Mutating a minibinder against a resolvase N-terminal domain

The target was the N-terminal domain of a Bacillota resolvase: MSVNLVPAVIAVKAGKDKAGQNAIVHQVAQITTKCCYYNVEIVEGFVSFGGLKDIKKEAIKIFEKKAYRYLMIYSPTQFTQNEKEYREFVEELEQFYNIHVKQLRP

The starting binder had 75 residues: GEEEEEEEEEENVVRFPFTPDDQQEFRRIVEEYEEILEESGLSFDEAFDKASAYIELLLKRFLPRVLKKVEKLLQ

The site spanned a target helix, from Gly20 to Tyr37, and a neighboring strand around Gly45 and Val47, followed by a loop bearing Phe49. The binder paired its own short strand with the target's and laid three helices over the adjoining surface. All structures and binding outcomes described here were computer predictions, not measurements. Each variant was built on the best design so far, called the working design, and compared with it.

1. P17K/F18L/R65K pushed predicted binding upward, and this variant became the working design. On the binder's strand, Pro17 had only grazed target Glu44, whereas Lys17 formed a salt bridge with it and hydrogen-bonded to the target's Val43 backbone. Leu18 made lighter contact than Phe18, and position 65 had no steady partner. Lysine offers both a charge and the backbone NH that proline lacks, making it a plausible but unisolated contributor.

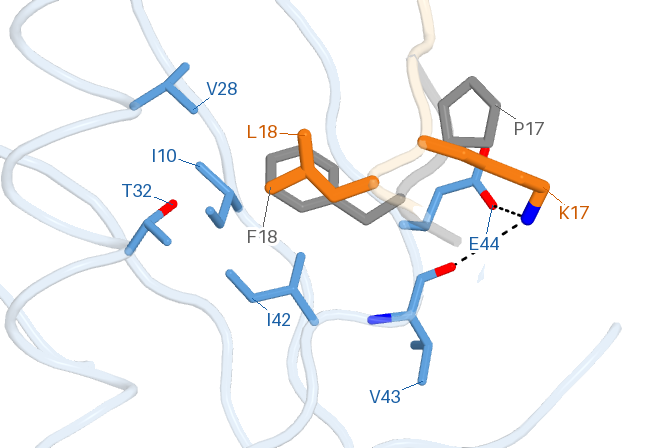
F18L and P17K near target Val28, Ile42, Val43 and Glu44, with old side chains gray, new ones orange and target residues blue. These views use one predicted model apiece and draw its polar contacts as dashes; only those that persist from model to model count as bonds in the text.

2. The D22Q variant was predicted to associate more readily and was carried forward. Neither residue at this first-helix position held a steady target contact, and binder Arg15 lost a salt bridge to target Glu44, so the contacts did not explain the gain.

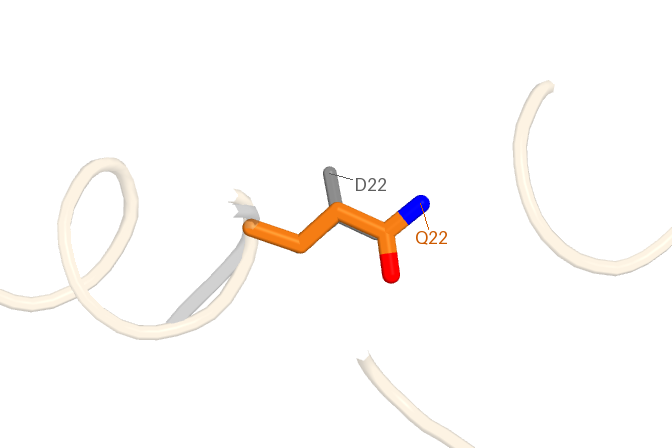
D22Q, with no target residue near enough to draw.

3. Computed affinity following I55T/E71Y turned out lower, and the variant was dropped. In the binder's second helix, Ile55 had rested against target Ala29 and Thr33, but the smaller, polar threonine kept only Ala29. That loss may have outweighed the firmer contact of binder Tyr71 with target Gln21.

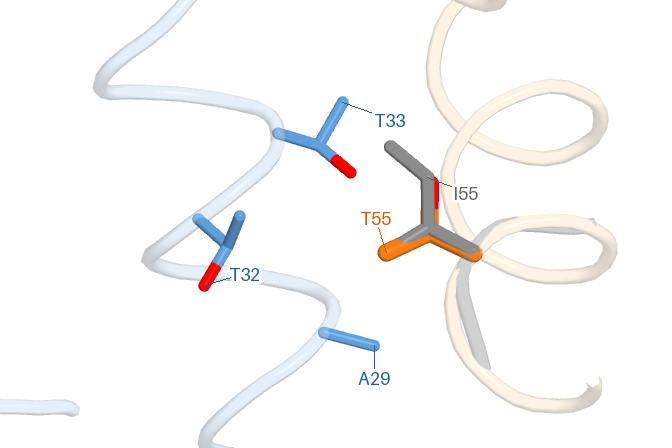
I55T beside target Ala29, Thr32 and Thr33.

4. E7L/I55L/V66I moved predicted binding downward and was set aside. Binder Leu55 traded target Ala29 for Thr32, while positions 7 and 66 had little or no target contact. With the threonine result, this suggested that isoleucine's particular shape suited the target helix, although neither substitution was tested alone.

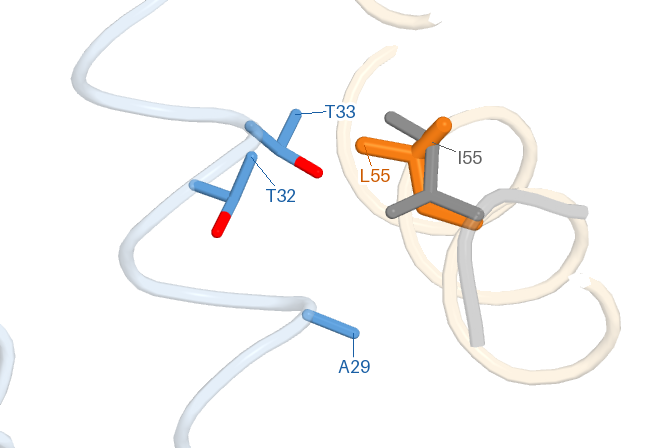
I55L beside target Ala29, Thr32 and Thr33.

5. The E6K/F26I variant was expected to associate about as readily as the working design, which stayed in place. Binder position 6 had no steady contact. In the first helix, Ile26 met target Thr32 as Phe26 had, suggesting that this spot did not require a ring.

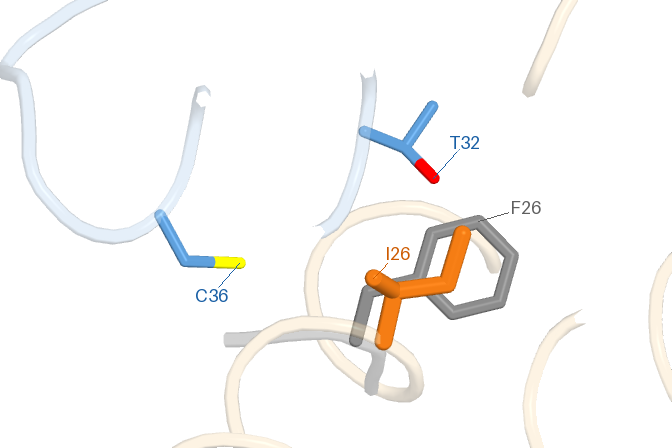
F26I near target Thr32 and Cys36.

6. Modelled affinity after V13F/S52K came out lower, and neither mutation was kept. On the binder's strand, Phe13 lost valine's contact with target Phe46. In the second helix, Lys52 gave up serine's hydrogen bond to target Gln30, and nearby binder Glu56 lost its own to target His26. Either larger side chain may have fitted poorly.

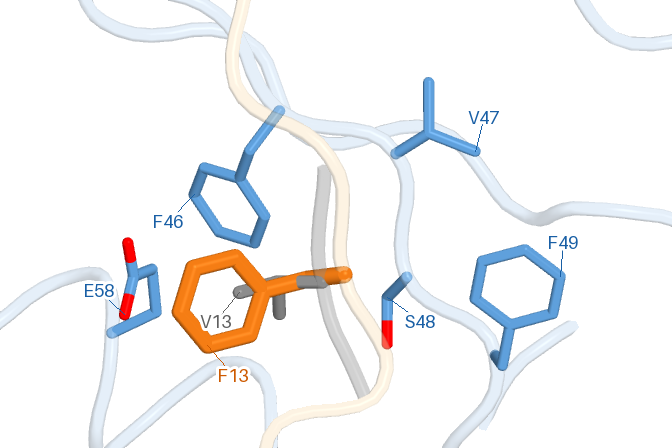
V13F near target Phe46, Ser48 and Glu58.

7. E10K/A47P sent predicted binding down and was discarded. Binder position 10 had no steady partner, and position 47 only brushed target Tyr37 before and after. The contacts offered no explanation, though proline could have strained the binder's second helix.

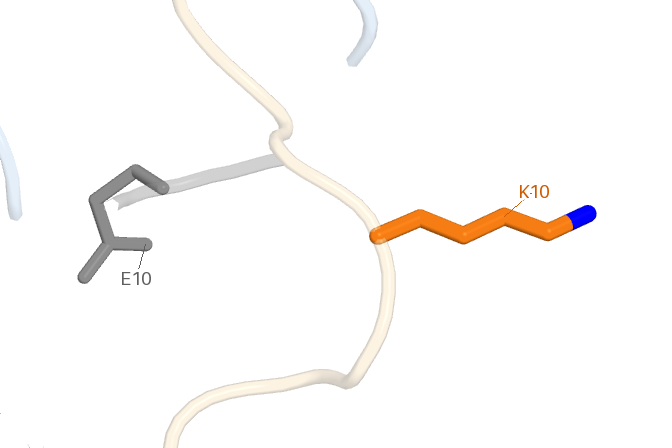
E10K, with the old binder laid onto the new pose and no target residue close enough to draw.

8. The E11G/F16H variant was predicted to associate less readily and was not retained. Binder Gly11 lost a faint contact with target Phe49. On the strand, His16 kept the backbone hydrogen bond to target Gly45 and all of phenylalanine's packing partners except Val47. A smaller, more polar ring may have suited this largely nonpolar patch less well.

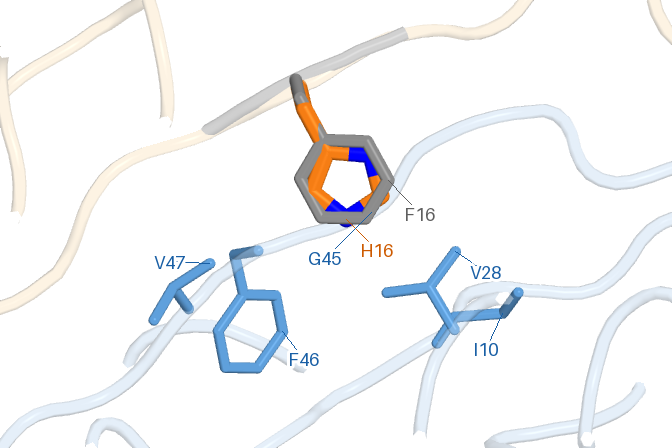
F16H among target Val28, Gly45, Phe46 and Val47.

9. Predicted affinity following R15T/L59R was far lower, leaving the working design unchanged. Binder Arg15 had formed a salt bridge with target Glu58, and Leu59 in the second helix had sat against target Val28 and Ala29. The variant could not be placed reliably on the target, so its contacts were unknown. Removing the ion pair or forcing a charge onto a nonpolar surface could each have been costly.

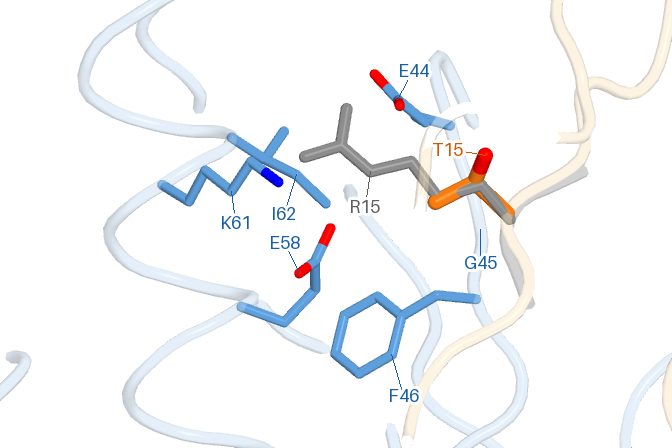
R15T near target Glu44, Glu58, Lys61 and Ile62.

10. F16Y/Q23N raised predicted binding and gave the next working design. Binder Tyr16 kept its contacts with target Gly45 and Phe46 but lost Val28 and Val47, so losing Val47 was not necessarily harmful. In the first helix, the shorter Asn23 preserved glutamine's hydrogen bond to the target's Ile42 backbone and also touched Glu41. Binder Leu18 gained a backbone hydrogen bond with target Val43, perhaps extending the strand pairing.

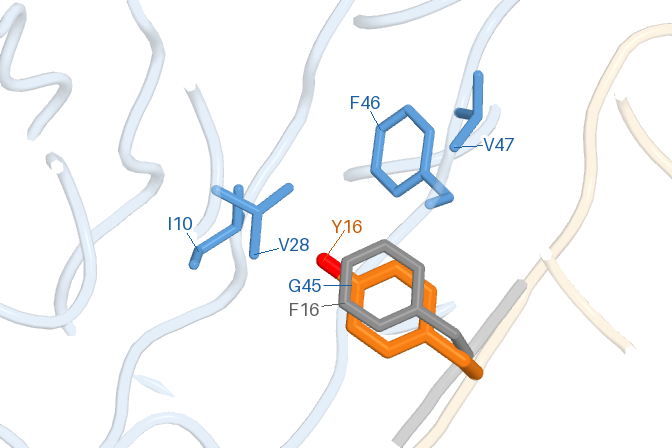
F16Y near target Val28, Gly45, Phe46 and Val47.

11. The N12F/N23V variant was expected to associate far less readily and was abandoned. In the loop before the binder's strand, Phe12 packed against target Phe49 but lost asparagine's hydrogen bond to Asp54. Binder Val23 made no steady contact, and the bond between binder Leu18 and target Val43 disappeared. Nonpolar side chains apparently could not replace these polar links.

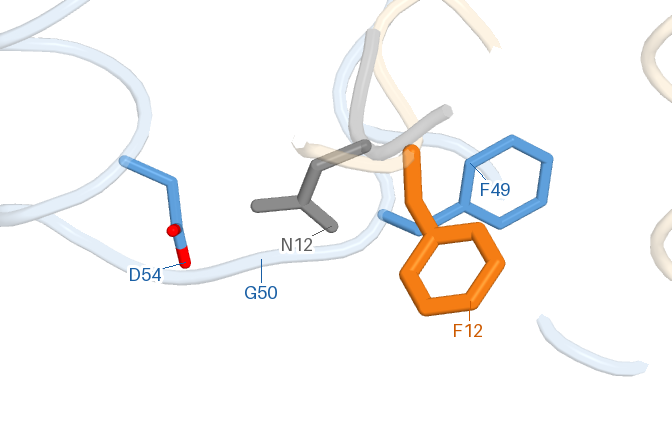
N12F near target Phe49, Gly50 and Asp54.

12. Computed affinity following E11N was essentially unchanged, so Glu11 stayed. Both side chains only skimmed target Phe49, suggesting that the charge at this binder loop position mattered little.

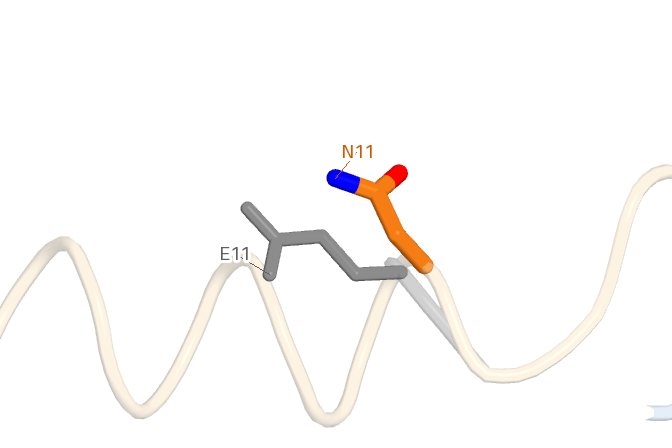
E11N, with no target residue within drawing range.

13. K60Q/L74R left predicted binding about level and was not adopted. Binder Gln60 touched target Val25 as lysine had. Near the end of the third helix, Arg74 kept contact with target Phe49 and added hydrogen bonds to Gln21 and the backbone of Gly15 and Lys16. Such bonds compete with water, which may explain why no net gain appeared.

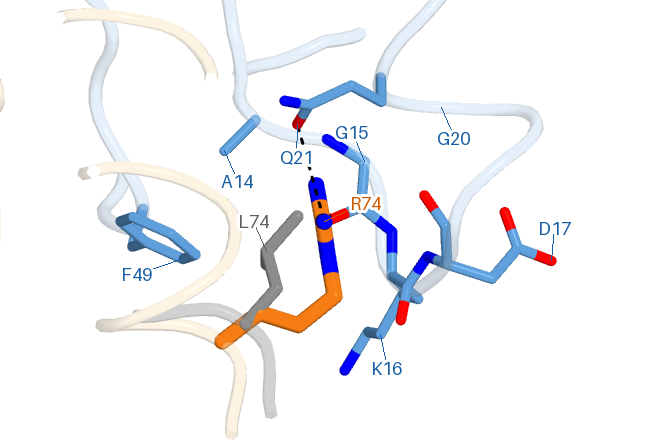
L74R near target Gly15, Lys16, Asp17, Gln21 and Phe49.

14. The Y16Q/E34D/A51V variant was predicted to associate much less readily and was dropped. Binder Gln16 retained the backbone bond to target Gly45 but no longer packed against Gly45 or Phe46. In the binder's helices, Asp34 gained a hydrogen bond to target Tyr37, and Val51 pressed on target Thr33 while Ile55 lost that contact. Removing the large ring at position 16 was a plausible cause, consistent with the histidine result.

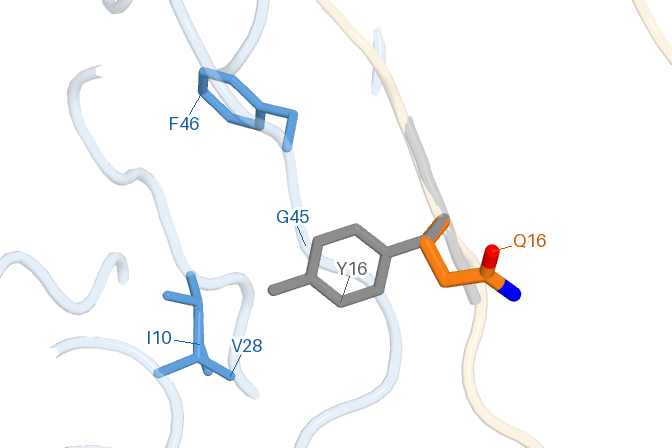
Y16Q near target Val28, Gly45 and Phe46.

15. Modelled affinity after N23Y/F48S/V70F turned out far lower, and the variant was discarded. Phe48 in the binder's second helix had covered target Gln30, Thr33, Lys34 and Tyr37, whereas serine reached only Tyr37. Binder Tyr23 shifted its hydrogen bond from target Ile42 to Val40, and Leu18 again lost its bond to target Val43. In the third helix, Phe70 exchanged target Val47 for Ala14 and Ile24. Any of these changes could have contributed.

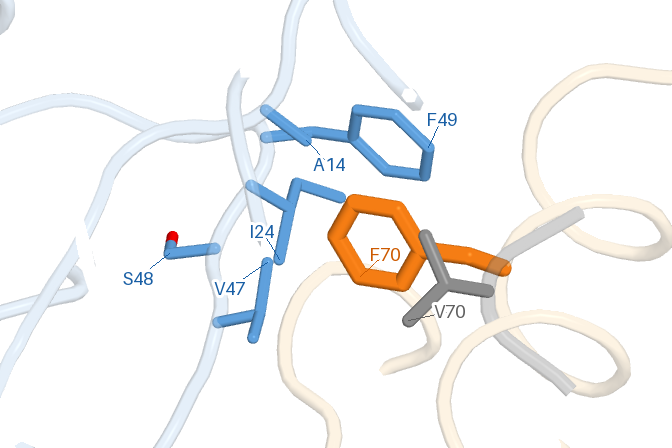
V70F among target Ala14, Ile24, Val47 and Phe49.

16. K60R/V70I lifted predicted binding, and both mutations were kept. Binder Arg60 still lay against target Val25 and added hydrogen bonds to Gln21 and Asn22, which neither lysine nor glutamine had made. Binder Ile70 held target Val47 but lost Phe49. Arginine's reach and hydrogen-bond donors may have helped, though its effect was not separated from isoleucine's.

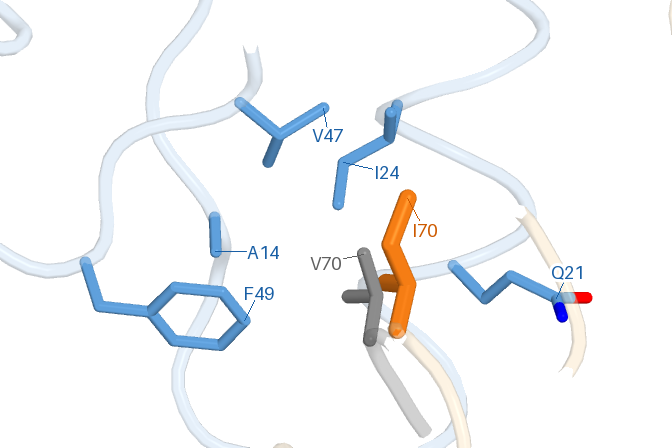
V70I near target Ile24, Val47 and Phe49.

That variant was the best overall, with a confidently modelled interface and far better predicted binding than the start. It carried F16Y/P17K/F18L/D22Q/Q23N/K60R/R65K/V70I: GEEEEEEEEEENVVRYKLTPDQNQEFRRIVEEYEEILEESGLSFDEAFDKASAYIELLLRRFLPKVLKKIEKLLQ

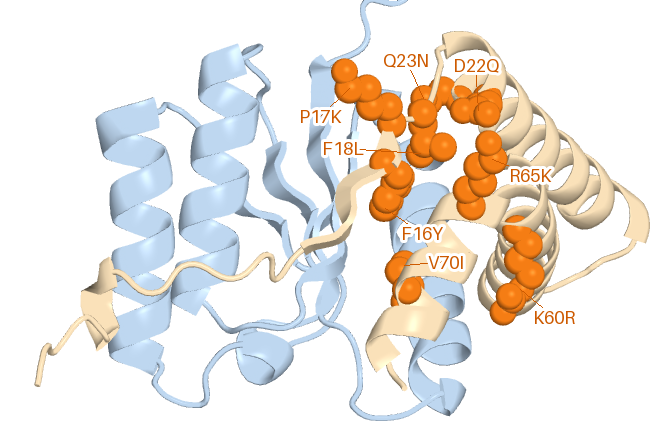
The final complex, with the target pale blue, the binder pale orange and side chains differing from the start as orange spheres.

Against this target, the predictions favored a binder strand and flanking loops whose backbone, at positions 12, 14, 16 and 18, paired with target Phe49, Val47, Gly45 and Val43. The preferred binder side chains there were a large aromatic ring at 16 and positive charges at 15 and 17, facing target Glu58 and Glu44. A small amide at binder position 23 suited the target's Ile42 backbone.

Along the target helix, the predictions favored nonpolar cover from binder Phe48, Ile55 and Leu59, with Ser52 bonding to target Gln30 and Arg60 reaching target Gln21 and Asn22. A branched aliphatic residue at binder position 70 suited target Val47.

The changes to avoid in the binder, as far as variants with several mutations could show, were shrinking the rings at 16 or 48, replacing Arg15 or Ile55, adding charge at 59, putting bulk at 12, 13, 52 or 70, placing valine or tyrosine at 23, and introducing a helical proline. Extra contacts alone did not guarantee better predicted binding.